# Shaping a minibinder against a transcriptional regulator

The starting design is a 71-residue, three-helix minibinder that lays its third helix across the target, a transcriptional regulator.

Target sequence: MSNAAQNPLRLHPAPESATVELLYRIFGDVLIPLEKVREQYFRNLNEQSFVTEINSGRIQLPITTLDTSRKALKYAHIRHVASLIDIRAYKADEDMQRQQDGQRQTAPTPLTTVTTNQRQP

Starting binder: SDIRLEIFAEYRARMRERLKAASADDALKVQEEVMKEFEEALKSRGIDPAKETDLFMALIQDFVREYRALS

Modelled complex:
Amino acid sequence: MSNAAQNPLRLHPAPESATVELLYRIFGDVLIPLEKVREQYFRNLNEQSFVTEINSGRIQLPITTLDTSRKALKYAHIRHVASLIDIRAYKADEDMQRQQDGQRQTAPTPLTTVTTNQRQP
Amino acid sequence: SDIRLEIFAEYRARMRERLKAASADDALKVQEEVMKEFEEALKSRGIDPAKETDLFMALIQDFVREYRALS
């Protein structure tokens, strides 16, 4: 059921080809062991936290197993990993841009630093 | 406050500078080193890296764009 075919997520846009190509160069496979994904790109999370974030849905990464055993290795499809990276990076970029745009009424200069310094009061 | 974003901007710039000097073969090592250094910089300022997944993803995507230009 869950791994018979890719279940497209409603919020799963096609990743950039450059991201997929990089991941394939690094991992050499379209199904990537989940711990290798963590070691490479989610080192900010320990093993337990990574799994918790995935299970809660805070990290939207579909997981595939190749059999039903309790000890079955968990995998992620390369395109899902690539899409996750691209989506979260865009979210971070949007948040930073929104912060700057929210300040454009008071600090519109292109030389303004990223600090949230206000002019007065 | 904004210290996370200042650290991020600094390490993004460091990554870009190191990539200018790196071959395509060394670029993957640069990415790994900078990500580790960024994690340590956050910790040194009392910032929990576990809460900054989006900034790590942004650093990775920035690397993807620079790496594509090298290869």

Along that helix, binder P49, T53 and F56 meet the target's loop residue N44. Binder M57 and I60 cover a largely hydrophobic patch around target I85, while F63, V64 and Y67 gather around target L22. From the other helices, binder L5 reaches target M96 and Q99, and binder L28 rests on target I26.

All structures and binding effects here are computed by a predictive model, not measured. Each mutant is compared with the parent sequence, meaning the best design so far, and mutations always refer to the binder.

## M57->Q

Q: M57, in helix 3, lies against target F42, I85, R88 and A89. What does glutamine do here?

A: The mutant ranks lower, and the model cannot place it with confidence. A polar amide probably suits this greasy patch less well than methionine does.

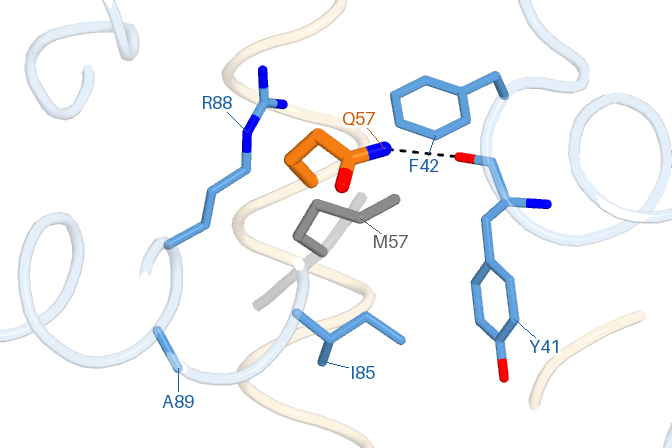
M57->Q near target Y41, F42, I85, R88 and A89, with the old side chain gray, the new one orange and target residues blue. The close-ups each come from a single predicted structure, whose polar contacts are dashed; the description keeps to bonds found in a majority of the models.

## P49->F

Q: P49, early in helix 3, makes a backbone hydrogen bond to target N44. How does phenylalanine compare?

A: It is predicted to be harmful. No reliable pose emerges, but proline's rigid ring may help set the backbone against the target's loop.

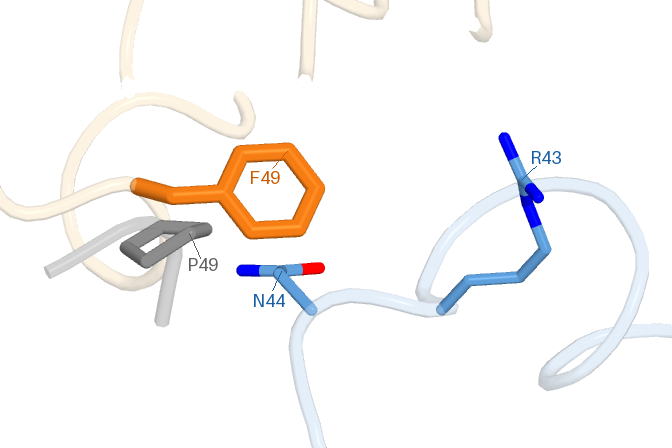
P49->F beside target R43 and N44.

## L5->Y

Q: L5, in helix 1, touches target M96 and Q99. What happens with tyrosine?

A: The mutant ranks far higher and becomes the parent sequence. Y5 keeps the same partners, and binder D54 gains contact with target A92. The flat ring may cover the methionine and glutamine more fully than leucine can.

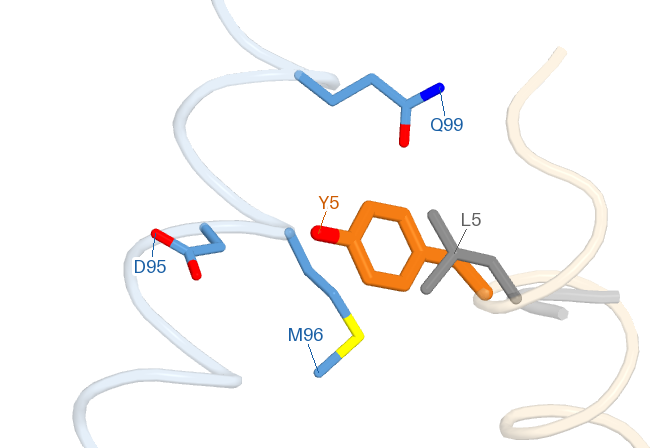
L5->Y with target D95, M96 and Q99.

## A50->R

Q: A50, in helix 3, only grazes target N44 and L45. How does a long, charged arginine fare?

A: This mutant is less likely to bind, by the model, and is set aside. R50 does settle against target L45, so the contacts leave the drop unexplained.

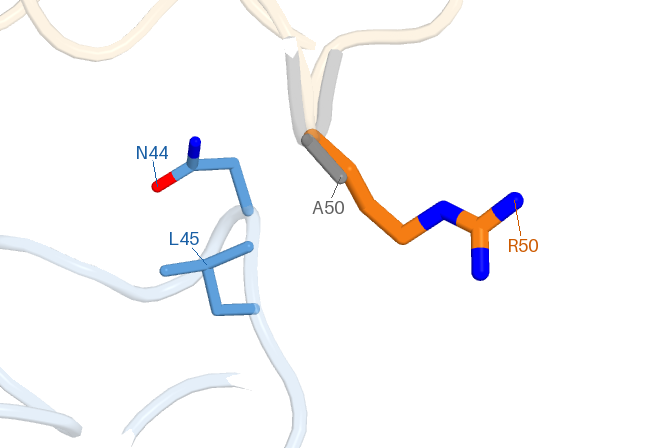
A50->R next to target N44 and L45.

## V64->F

Q: V64, in helix 3, nestles among target A18, T19 and L22. What follows from a larger hydrophobic side chain?

A: It is predicted to be very harmful. F64 leaves target A18 and adds L23, Y41 and I85. New contacts appear elsewhere, but binder D54 loses its packing against target R88 and A92 and its salt bridge to K91. The bulky ring seems to shift how the binder sits.

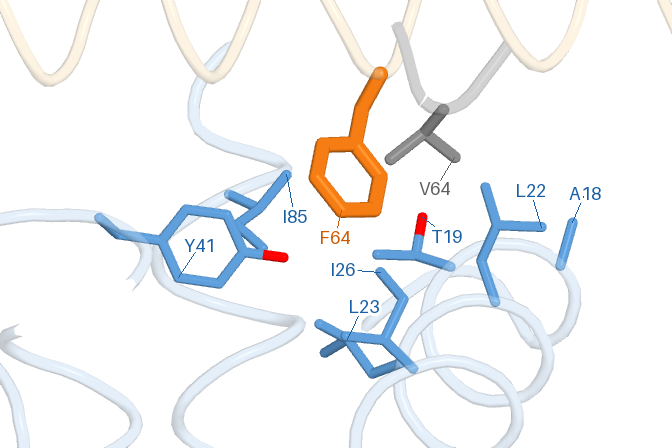
V64->F among target A18, T19, L22, L23, Y41 and I85.

## E39->M and A58->S

Q: E39, in helix 2, brushes target R43, and A58, in helix 3, rests on target A89. What do methionine and serine bring?

A: The pair is predicted to be helpful, and both join Y5 in the parent sequence. M39 only skims target R43 and N44, while S58 keeps the A89 contact and hydrogen-bonds to target D93. That bond is a plausible contributor, though neither mutation is tested alone.

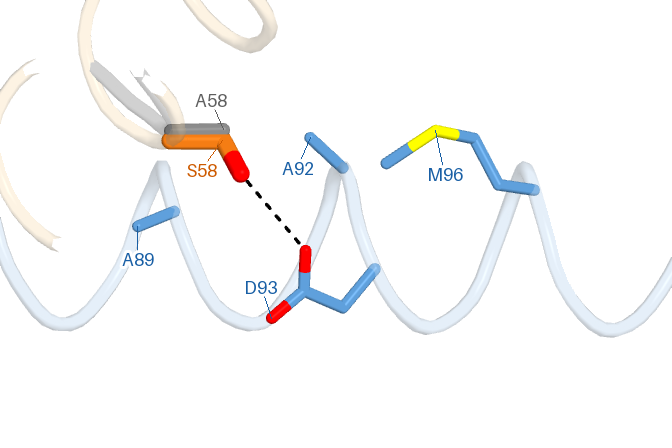
A58->S with target A89, A92, D93 and M96.

## A50->L and L55->F

Q: In helix 3, A50 sits at the fringe of target N44 and L45, and L55 contacts target M96. What if both grow?

A: The mutant ranks far lower and has no dependable pose. Crowding is possible, but it cannot be pinned on either position.

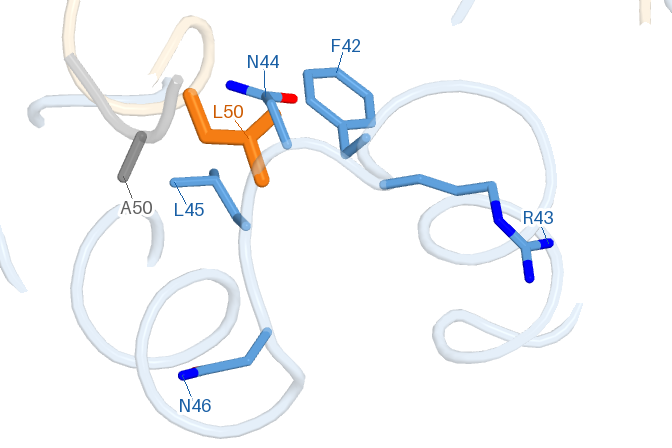
A50->L, overlaid on the parent's pose, near target R43, N44 and L45.

## M39->A and S58->D

Q: M39 lightly touches target R43 and N44, while S58 meets target A89 and bonds to D93. How do alanine and aspartate compare?

A: By the model, binding becomes much less likely, and the binder's placement is uncertain. Aspartate would put a negative charge beside target D93, so repulsion is a reasonable guess, although losing methionine may also matter.

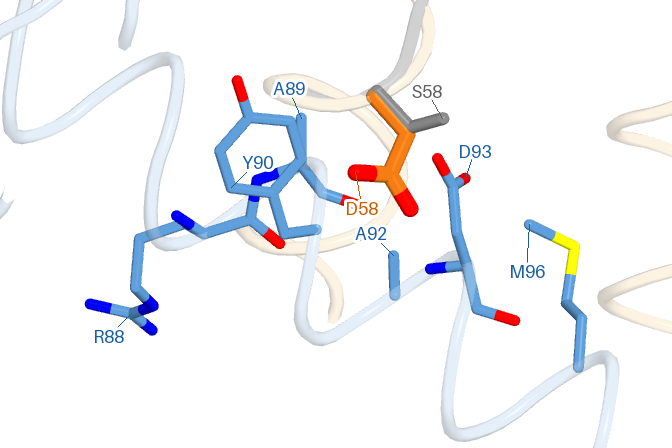
S58->D, overlaid on the parent's pose, near target A89, A92 and D93.

## Y5->W and E32->Q

Q: Y5 lies on target M96 and Q99, and E32, in helix 2, just reaches target Q40. What comes of a larger ring and a neutral amide?

A: Together they are predicted to be very harmful. W5 stays on target M96 and hydrogen-bonds to Q99, and Q32 bonds to target Q40, but binder L55 loses its hold on M96. Tryptophan may disturb the neighboring packing, though the two effects cannot be separated.

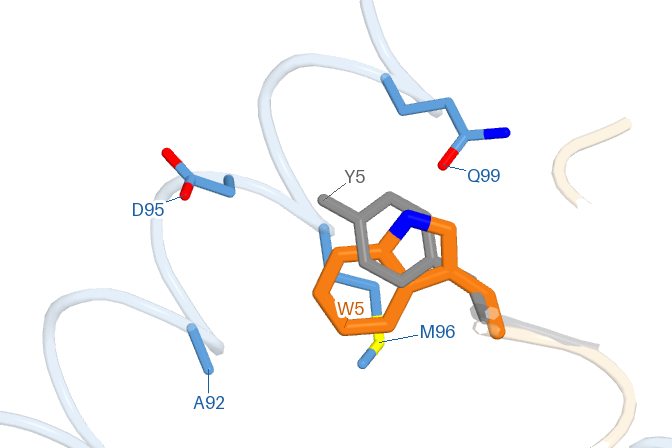
Y5->W with target A92, D95, M96 and Q99.

## S1->H and L28->Y

Q: S1, at the binder's tip, grazes target Q99, and L28, in helix 2, leans on target I26. What happens with rings at both sites?

A: The design ranks far lower. Both residues keep their contacts, and binder D25 gains a salt bridge to target R25. However, binder D54 stops packing against target R88 and A92, and binder L55 leaves target M96. Extra bulk at position 28 may tilt the binder.

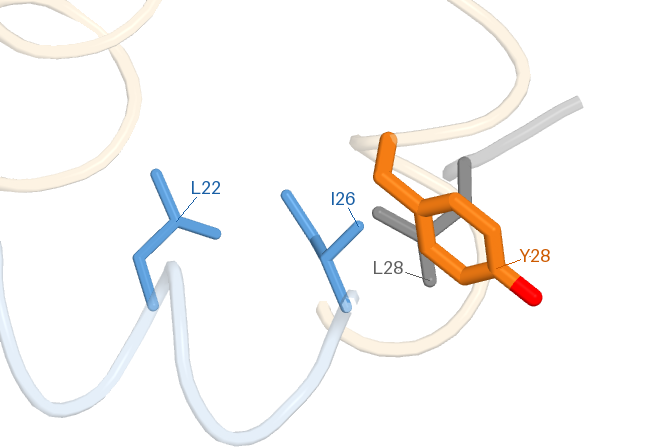
L28->Y beside target L22 and I26.

## K36->E

Q: K36, in helix 2, has no lasting contact with the target. What does reversing its charge do?

A: The mutant is much less likely to bind, by the model. E36 forms a salt bridge with target R43, which looks favorable and does not account for the result.

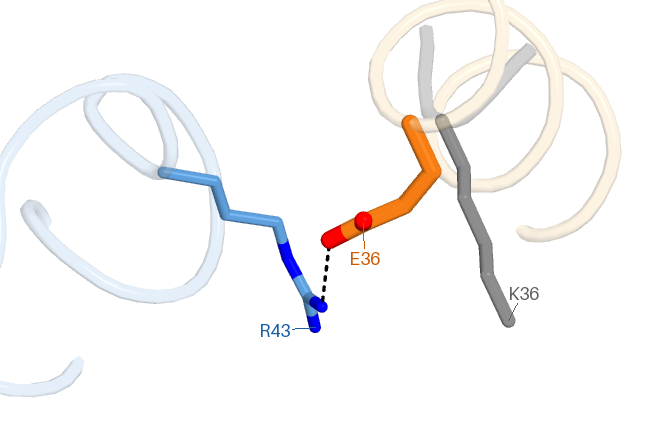
K36->E with target R43.

## Q31->K and Y67->F

Q: Q31, in helix 2, skims target Q40 and Y41. Y67, in helix 3, lies against target L22 and R25 and hydrogen-bonds to R25. How do lysine and phenylalanine fare?

A: The pair ranks far lower. K31 bonds to target Q40, and binder T53 gains contact with target R88. F67 keeps its packing but lacks the hydroxyl that bonded to R25. Either that loss or the added charge could be responsible.

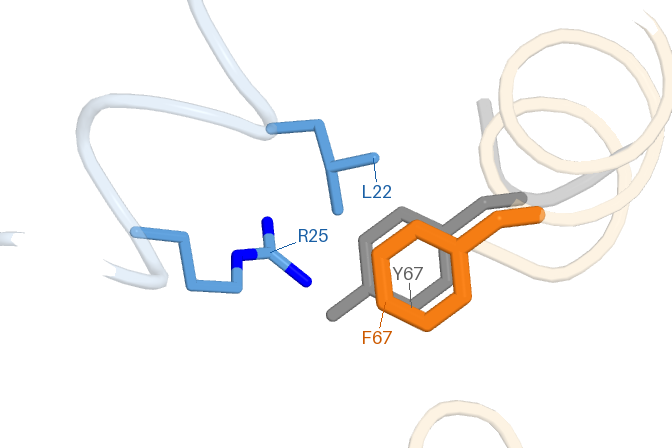
Y67->F against target L22 and R25.

## Y5->L and M57->Q

Q: Y5 covers target M96 and Q99, and M57 covers target F42, I85, R88 and A89. What if leucine returns alongside a glutamine at 57?

A: The combination is predicted to be very harmful. L5 makes no stable contact. Q57 bonds to the backbone of target Y41 and keeps F42 and R88, but gives up I85 and A89, and binder M35 and D54 also lose packing. As the earlier single mutations suggest, both sites appear to depend on covering nonpolar surface.

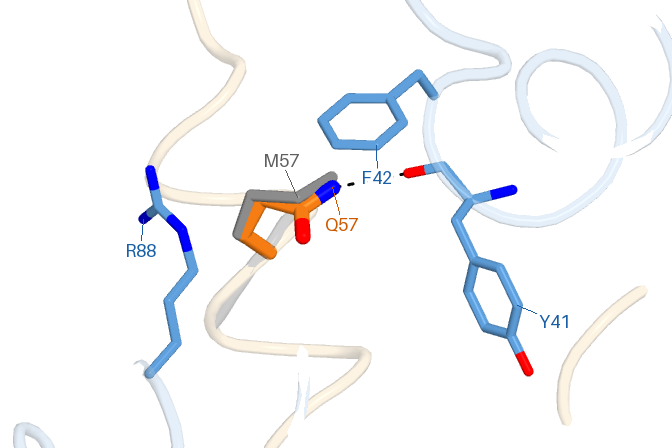
M57->Q near target Y41, F42 and R88, with the old binder overlaid on the new pose.

## A50->R with M39 and S58 present

Q: A50 still makes only glancing contact with target N44 and L45. What does arginine do in the current parent sequence?

A: This time it is predicted to be harmless, ranking about the same, and the parent keeps alanine. R50 again rests on target L45. A mutation's cost can apparently depend on the surrounding sequence.

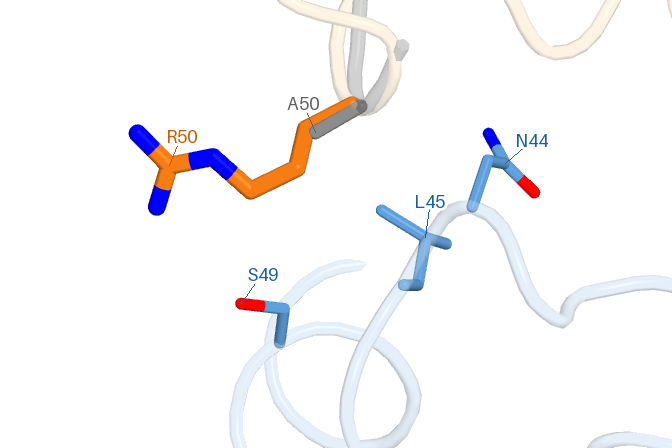
A50->R near target N44, L45 and S49.

## F63->L

Q: F63, in helix 3, presses on target L22. How does the smaller leucine compare?

A: It ranks far lower. L63 hardly reaches target L22, suggesting that this position needs the ring's reach as well as its hydrophobicity.

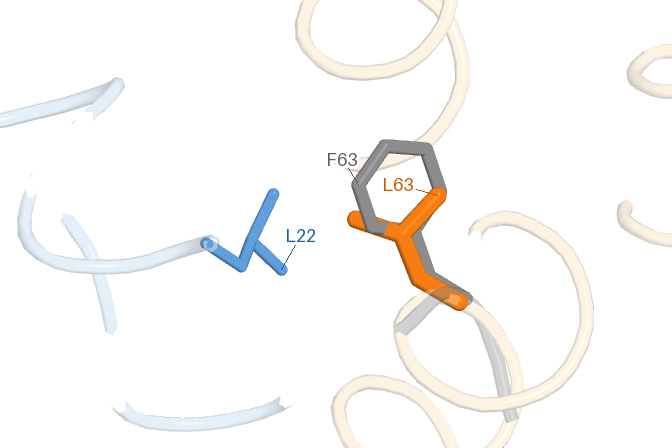
F63->L beside target L22.

## A9->L

Q: A9, in helix 1, makes no consistent contact with the target. What does leucine change?

A: The mutant is more likely to bind, by the model, and L9 is carried forward. It has no consistent target contact either, so any explanation is indirect: it may firm up the binder's own helical packing near Y5.

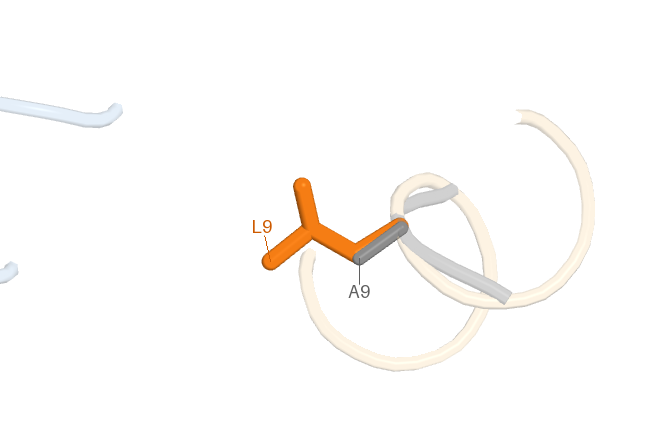
A9->L, with no target residue close enough to draw.

## R4->T and Y5->W

Q: In helix 1, R4 has no regular target partner, while Y5 meets target M96 and Q99. What do threonine and tryptophan do?

A: The mutant ranks far lower. W5 holds target M96 but loses Q99, and binder F8 comes away from M96. Both tryptophan mutants thus lose a neighboring contact with M96, hinting that the ring is too large, though each carries a second mutation.

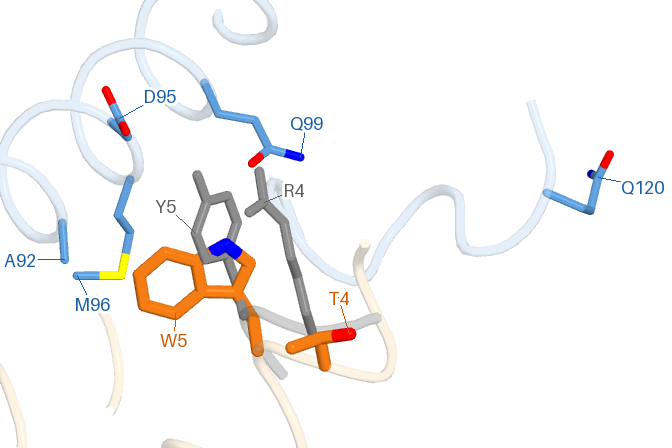
R4->T and Y5->W with target A92, D95, M96 and Q99.

## The design with L5->Y, A9->L, E39->M and A58->S

The best design overall carries these four mutations. It ranks far higher than the start, and its interface is predicted with confidence.

Final binder: SDIRYEIFLEYRARMRERLKAASADDALKVQEEVMKEFMEALKSRGIDPAKETDLFMSLIQDFVREYRALS

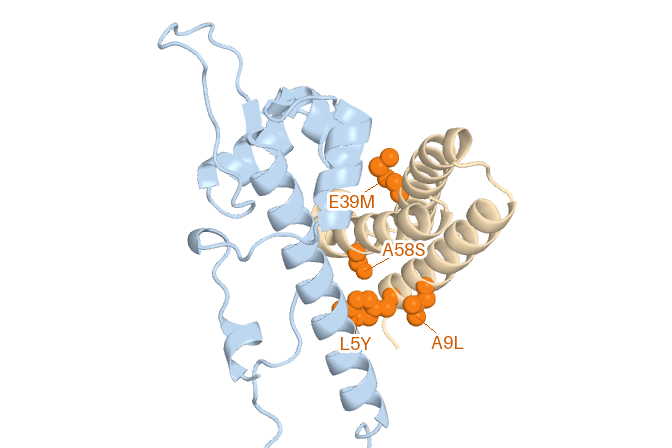
The final complex, with the target pale blue, the binder pale orange and side chains that differ from the start as orange spheres.

## What this target wants

The predictions favor a binder whose third helix presents a closely fitted hydrophobic face. M57 and I60 cover the patch around target Y41 and I85, while aromatic F63, compact V64 and Y67 surround target L22. Polar contacts flank this face: binder P49 and T53 bond to target N44, S58 to target D93, Q61 to target D86 and Y67 to target R25. Binder D54 forms salt bridges with target R88 and K91, and binder R65 with target E16.

In helix 1, the model prefers tyrosine at position 5, against target M96 and Q99, and leucine over alanine at position 9.

Taken singly, glutamine at 57, phenylalanine at 49 or 64, leucine at 63 and glutamate at 36 are disfavored, and arginine at 50 brings no predicted gain. Paired mutations also caution against tryptophan at 5, tyrosine at 28, aspartate at 58 and phenylalanine at 67. An extra hydrogen bond or salt bridge often accompanies a lower rank, so the predictions favor additions that leave the existing packing intact.